Antibody substitutions against a fibronectin type-III domain of collagen VII

The target was a fibronectin type-III domain of the human collagen alpha-1(VII) chain: APRDLVLSEPSSQSLRVQWTAASGPVTGYKVQYTPLTGLGQPLPSERQEVNVPAGETSVRLRGLRPLTEYQVTVIALYANSIGEAVSGTARTTALE

The starting antibody Fv had a heavy chain (HC) and a light chain (LC), each numbered sequentially: VH: QVQLVQSGAEVKKPGASVKVSCKASGYIFLLDDYNWMRQAPGQGLEWMGWIYPILGTKTYADKFQGRVTFTLDTSISTAYMELSRLRSDDTAVYYCARAIFKGQSYFLDKWGQGTLVTVSS VL: DVVMTQSPLSLPVTLGQPASISCRSSQSLLKSNGDSSLHWYLQKPGQSPQLLIYLVSKRAWGVPDRFSGSGSGTDFTLKISRVEAEDVGVYYCMQSAQDPATFGQGTKLEIK

Predicted structure:
Amino acid sequence: APRDLVLSEPSSQSLRVQWTAASGPVTGYKVQYTPLTGLGQPLPSERQEVNVPAGETSVRLRGLRPLTEYQVTVIALYANSIGEAVSGTARTTALE
Amino acid sequence: QVQLVQSGAEVKKPGASVKVSCKASGYIFLLDDYNWMRQAPGQGLEWMGWIYPILGTKTYADKFQGRVTFTLDTSISTAYMELSRLRSDDTAVYYCARAIFKGQSYFLDKWGQGTLVTVSS
Amino acid sequence: DVVMTQSPLSLPVTLGQPASISCRSSQSLLKSNGDSSLHWYLQKPGQSPQLLIYLVSKRAWGVPDRFSGSGSGTDFTLKISRVEAEDVGVYYCMQSAQDPATFGQGTKLEIK
Repeated sequence: APRDLVLSEPSSQSLRVQWTAASGPVTGYKVQYTPLTGLGQPLPSERQEVNVPAGETSVRLRGLRPLTEYQVTVIALYANSIGEAVSGTARTTALE
Repeated sequence: QVQLVQSGAEVKKPGASVKVSCKASGYIFLLDDYNWMRQAPGQGLEWMGWIYPILGTKTYADKFQGRVTFTLDTSISTAYMELSRLRSDDTAVYYCARAIFKGQSYFLDKWGQGTLVTVSS
Repeated sequence: DVVMTQSPLSLPVTLGQPASISCRSSQSLLKSNGDSSLHWYLQKPGQSPQLLIYLVSKRAWGVPDRFSGSGSGTDFTLKISRVEAEDVGVYYCMQSAQDPATFGQGTKLEIK
């Protein structure tokens, strides 16, 4: 996994995502997140994403399931291409 | 303009394998998921699974687990579906389609033209 | 798996008249953001399916406004206000709320 991605501060329904800014004329970032089953399989029907402005390198993901492992992927966007993606996993906490 | 172009029709015998290609053009191949469906003659549509090019992750429908393999060649923007140990009830038109995600949902906005695979003894 | 049930399965219609197609799911398609993950496709004779409506009621690019969709949860409807010759084909509803994605059986619309 890329060492620049930091997943931290889990709550029962949220996670903090931080990354190192991509080089060059970034137009924005796409942060995708998908819950994993107990067998580590992604659930296509549950994938979500947020768009983050080019000048920002963090976001808090909300509306997550409790006690659930998420795969989080950050993709740098350019005018007509994408940059290298970074990915990692983290687990939300219990409700109580 | 966005296009998905599939390989041509194939005739196979039971027990063989088939590999169908799906070439994308007119957009960034890596940004979208690629889904595979099939349609037996006179029947409806059946989802087989998907592959996500950025991560190479795959999900296969349970019915096809163990017989189907999705692969990619990102250098030529092409997705592949290989189905092994073919049976006569695998005769169908096979489709690739790209998924667009909006909010908490996805839908299949562009479809390939379809590839007829006929399995007969 | 989520079962999608369409009715009618065969729909002969006079040109210029309205048409209505029902789709029912065995489980709710409602997501936490309030959307229902239900989409409509048209497969014209000899062609691959094409997207008509996504998220229940949103028309895909280039789809005429005589097509409309409605519903929520488990019951959904596609309406065509005035059927034209180019509308002939098989209409499918699709759910993407749960894996695997599943389709209705199809409704064959034809001009009588």

All structures were computed models, and all binding outcomes were predictions rather than measurements.

Round 1. The first substitution was HC glutamine 104 to tyrosine, in CDR-H3, where the glutamine rested against target Gln48. With tyrosine, the predicted affinity stayed about where it was. The ring also lay against Gln48, apparently doing much the same job, while HC Ile28 picked up target Asn80. The starting design remained the reference, the best design so far.

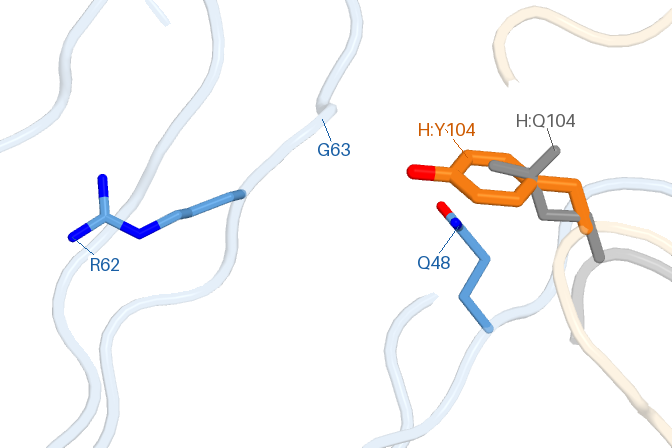
HC glutamine 104 (gray) to tyrosine (orange), with target Gln48, Arg62 and Gly63 (blue). In every panel, a dashed line is a polar contact in that particular model; some don't hold up in repeat predictions, and the text doesn't count them.

Round 2. HC tyrosine 52 to asparagine replaced a CDR-H2 residue that hydrogen-bonded to target Gln32 and leaned on target Arg47. The modeled interaction lost strength against the reference. The asparagine could not be placed reliably, but a short, neutral side chain probably gave up the ring's contacts without compensation.

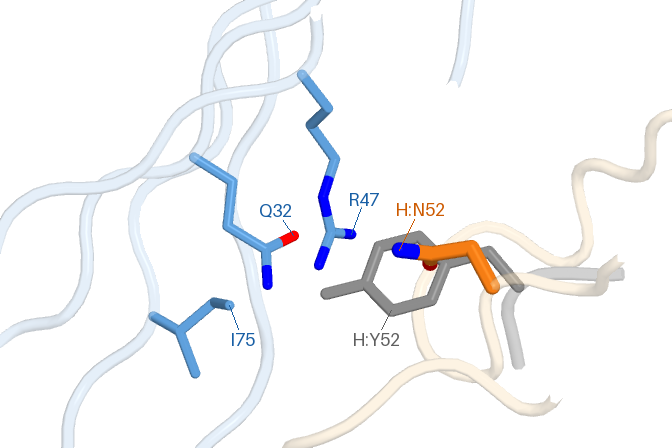
HC tyrosine 52 to asparagine, with target Gln32, Arg47 and Ile75.

Round 3. HC threonine 57 to leucine changed a CDR-H2 position with no consistent target contact. In the model, it appeared to leave binding essentially unaffected. Leucine reached target Pro42 and Gln71, but this extra packing seemed to be worth little, and the threonine stayed.

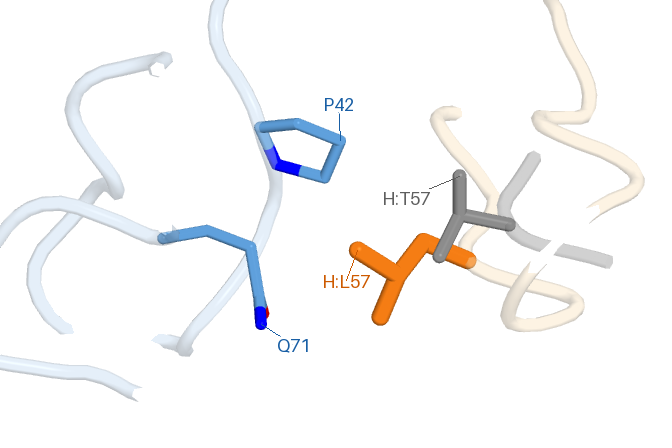
HC threonine 57 to leucine, with target Pro42 and Gln71.

Round 4. Next came LC lysine 31 to histidine, in CDR-L1. The lysine formed a salt bridge with Glu46 and a hydrogen bond to the Ser45 backbone, in a short target helix. The variant lost predicted affinity. Its geometry was uncertain, though histidine, shorter and mostly uncharged, would likely make a poorer partner for the glutamate.

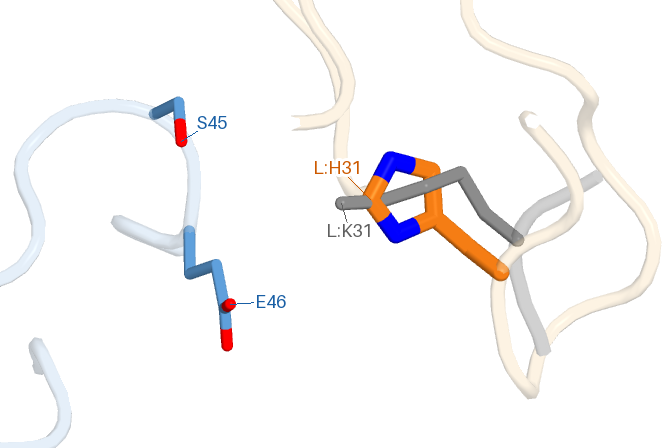
LC lysine 31 to histidine, with target Ser45 and Glu46.

Round 5. LC aspartate 99 to tyrosine altered CDR-L3, where the aspartate sat against target Pro44 and Ser45 and hydrogen-bonded to the serine's backbone and side chain. The substitution compromised computed affinity. No dependable placement emerged for the tyrosine, whose bulky ring presumably could not reproduce the bonding of a compact carboxylate.

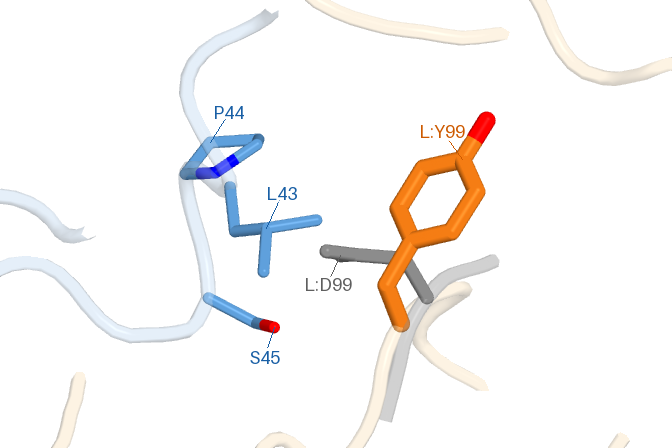
LC aspartate 99 to tyrosine, with target Leu43, Pro44 and Ser45.

Round 6. HC phenylalanine 101 to isoleucine replaced a CDR-H3 ring that lay against target Arg47. For this variant, the predicted strength of binding grew greatly, and it became the reference. Isoleucine touched Arg47 and the strand residues that followed, Gln48 and Glu49. HC Asp33 and Trp50 also closed against target Arg47, and framework HC Trp47 met target Pro44, although LC Ala97 lost its backbone hydrogen bond to target Ser45. The smaller, branched side chain may have let the surfaces settle together more closely.

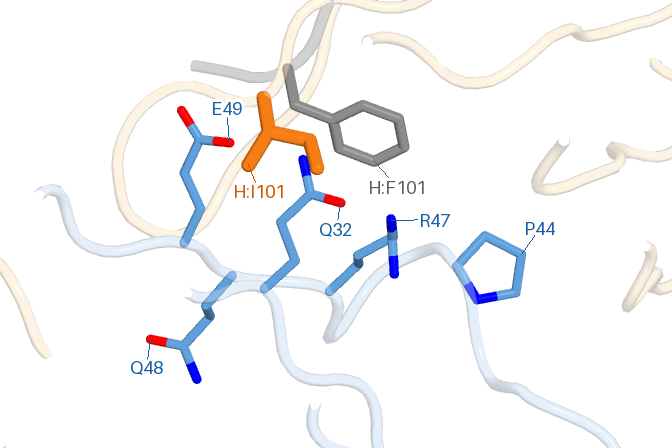
HC phenylalanine 101 to isoleucine, with target Gln32, Pro44, Arg47, Gln48 and Glu49.

Round 7. HC threonine 59 to tyrosine followed, in CDR-H2. In the reference, the threonine touched target Pro44 and hydrogen-bonded to the backbone of target Pro42. With tyrosine, the predicted affinity fell. The Pro44 contact survived but the hydrogen bond did not, suggesting that the hydroxyl was useful only on a short side chain.

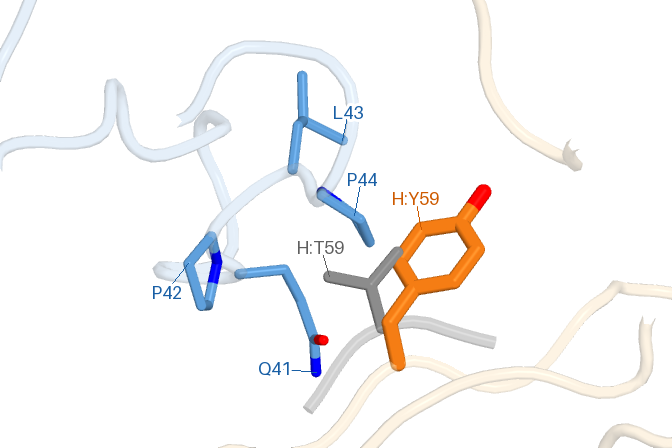
HC threonine 59 to tyrosine, with target Gln41, Pro42, Leu43 and Pro44.

Round 8. HC leucine 30 to phenylalanine and HC leucine 31 to phenylalanine came together in CDR-H1, where both leucines pressed against Ile82 in a target loop. The modeled interaction lost a great deal of strength against the reference. Neither ring could be positioned with confidence. Crowding around Ile82 was a plausible cause, but neither substitution could be blamed individually.

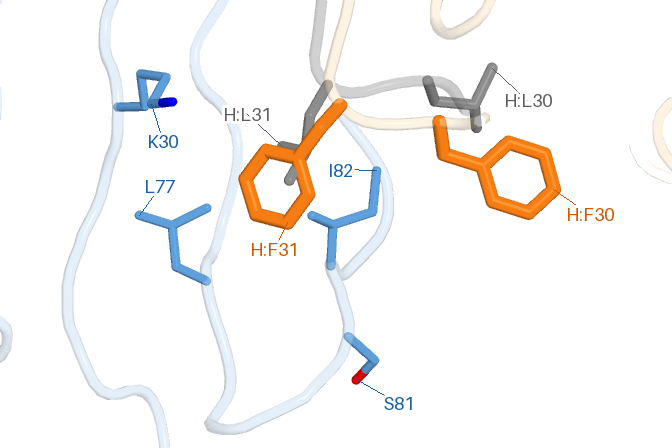
HC leucines 30 and 31 to phenylalanine, with target Lys30, Leu77, Ser81 and Ile82.

Round 9. LC asparagine 33 to aspartate put a negative charge at a CDR-L1 position with no stable hold on the target. As modeled, it appeared to impair binding. The aspartate made no stable contact either. Elsewhere, HC Leu31 gained target Lys30, while HC Asp33 and Trp47 lost their packing against target Arg47 and Pro44, respectively. No local contact explained the result.

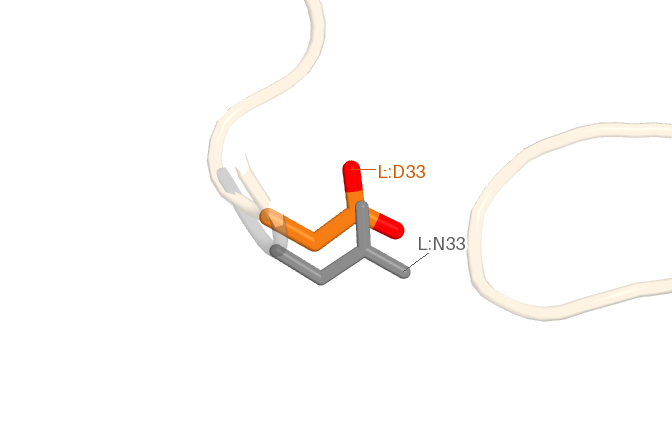
LC asparagine 33 to aspartate, with no target residue near enough to show.

Round 10. HC tryptophan 50 to valine was paired with HC isoleucine 101 to lysine. The CDR-H2 tryptophan covered target Pro42, Pro44 and Arg47, and the isoleucine lay along target Arg47 through Glu49. The variant lost predicted affinity heavily. Valine retained only Pro44, and lysine traded the isoleucine's packing for a hydrogen bond to the Arg47 backbone. Among other shifts, HC Tyr52 lost its bond to target Gln32. Reduced packing around Arg47 probably mattered, though the substitutions' effects could not be separated.

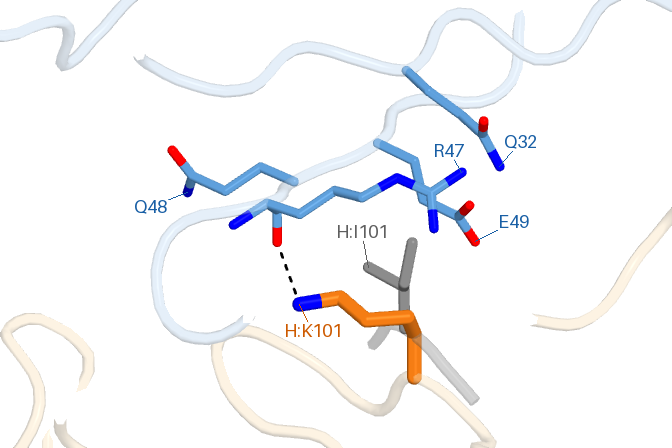
HC isoleucine 101 to lysine, with target Gln32, Arg47, Gln48 and Glu49.

Round 11. LC serine 32 to arginine, in CDR-L1, accompanied LC serine 96 to threonine, in CDR-L3. The former serine had no regular target contact, and the latter only grazed target Ser45. The substitutions boosted computed affinity, and both entered the reference. Arginine hydrogen-bonded to the backbone of Gly63 in a target loop, while threonine still just brushed Ser45. The arginine's reach may have helped, but neither change was tried alone.

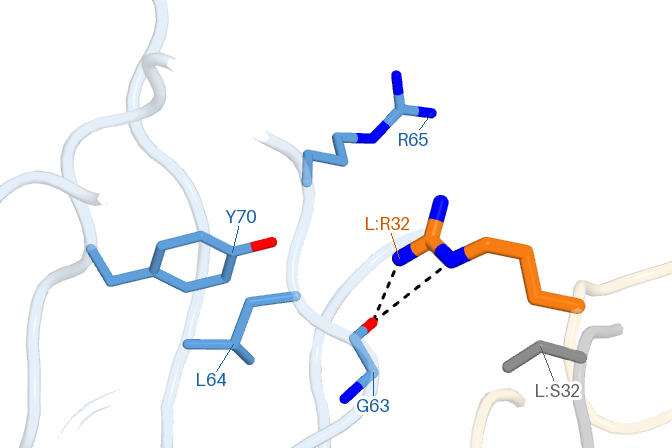
LC serine 32 to arginine, with target Gly63, Leu64, Arg65 and Tyr70.

Round 12. LC aspartate 99 to glutamate lengthened a side chain that now nestled against target Leu43, Pro44 and Ser45 and hydrogen-bonded to that serine. The predicted strength of binding shrank sharply. Glutamate kept only the Pro44 contact, and HC packing against target Arg47 and Gln71 also thinned. Since the charge was unchanged, the site seemed to depend on aspartate's exact length.

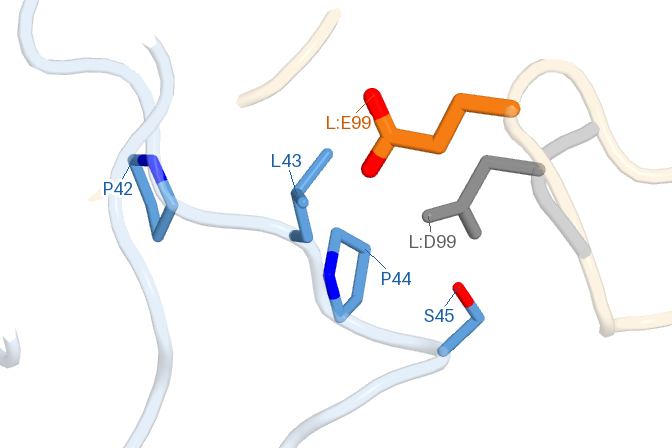
LC aspartate 99 to glutamate, with target Pro42, Leu43, Pro44 and Ser45.

Round 13. HC isoleucine 28 to glutamine changed a CDR-H1 residue lying against target Ser81 and Ile82. With glutamine, the expected affinity fell. The new side chain found no lasting partner, and contacts gained by HC Tyr27, Leu31 and Ile54 did not make up the difference. A nonpolar residue probably suited target Ile82 better.

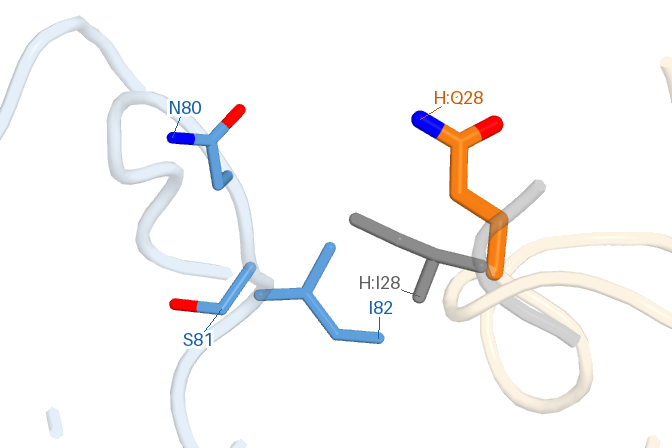
HC isoleucine 28 to glutamine, with target Asn80, Ser81 and Ile82.

Round 14. HC serine 105 to asparagine enlarged a CDR-H3 residue that did not consistently touch the target. In the model, it appeared to weaken binding. Asparagine did not engage the target either, and the salt bridge between LC Lys31 and target Glu46 disappeared, suggesting an indirect disturbance of the light chain's grip.

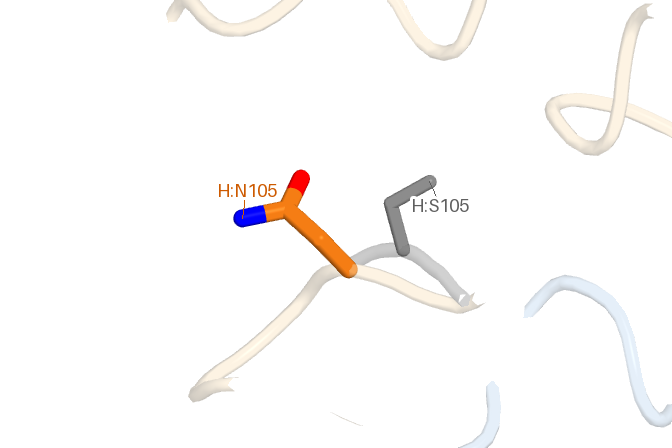
HC serine 105 to asparagine, with no target residue near enough to show.

Round 15. HC tyrosine 52 to aspartate replaced the ring that lay against target Gln32 and Arg47 and hydrogen-bonded to Gln32. The variant gained predicted affinity and became the reference. Aspartate formed a salt bridge with Arg47, and HC Thr59 picked up target Gln41. Because the similarly sized asparagine had fared worse than tyrosine, albeit in an earlier reference, charge was the likely advantage.

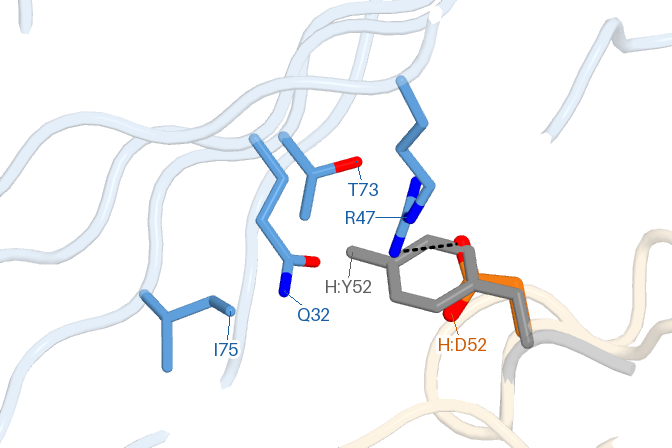
HC tyrosine 52 to aspartate, with target Gln32, Arg47, Thr73 and Ile75.

The best design overall carried HC phenylalanine 101 to isoleucine, HC tyrosine 52 to aspartate, LC serine 32 to arginine and LC serine 96 to threonine. Its interface was modeled with confidence, and it was predicted to bind far better than the start: VH: QVQLVQSGAEVKKPGASVKVSCKASGYIFLLDDYNWMRQAPGQGLEWMGWIDPILGTKTYADKFQGRVTFTLDTSISTAYMELSRLRSDDTAVYYCARAIIKGQSYFLDKWGQGTLVTVSS VL: DVVMTQSPLSLPVTLGQPASISCRSSQSLLKRNGDSSLHWYLQKPGQSPQLLIYLVSKRAWGVPDRFSGSGSGTDFTLKISRVEAEDVGVYYCMQTAQDPATFGQGTKLEIK

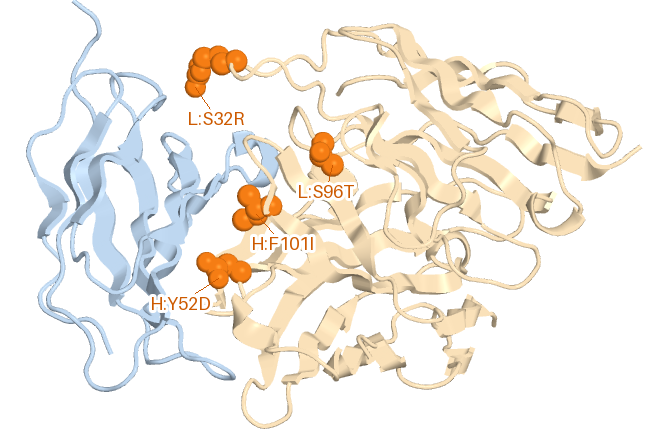
The final complex, with the target pale blue, the binder pale orange and side chains differing from the start as orange spheres.

Taken together, the predictions favored surrounding target Arg47 with negative charge and close packing: aspartates at HC 33 and 52, tryptophan at HC 50, and a branched aliphatic residue at HC 101. At the target helix from Pro44 to Glu46, they favored lysine at LC 31 and specifically aspartate at LC 99, alongside the aromatic HC Trp47 and Tyr106 and the short hydroxyl side chain of HC Thr59. Around target Ile82, they preferred aliphatic residues at HC 28, 30 and 31. LC Arg32 and Thr96 were favored as a pair, although the arginine's bond to target Gly63 was not among the final model's contacts.

The predictions argued against paired aromatic rings at HC 30 and 31, a polar residue at HC 28, a neutral amide at HC 52, longer side chains at LC 99 or HC 59, and shrinking HC 50 while putting lysine at HC 101. They also disfavored aspartate at LC 33 and asparagine at HC 105, so even positions without a steady target contact were not free to vary.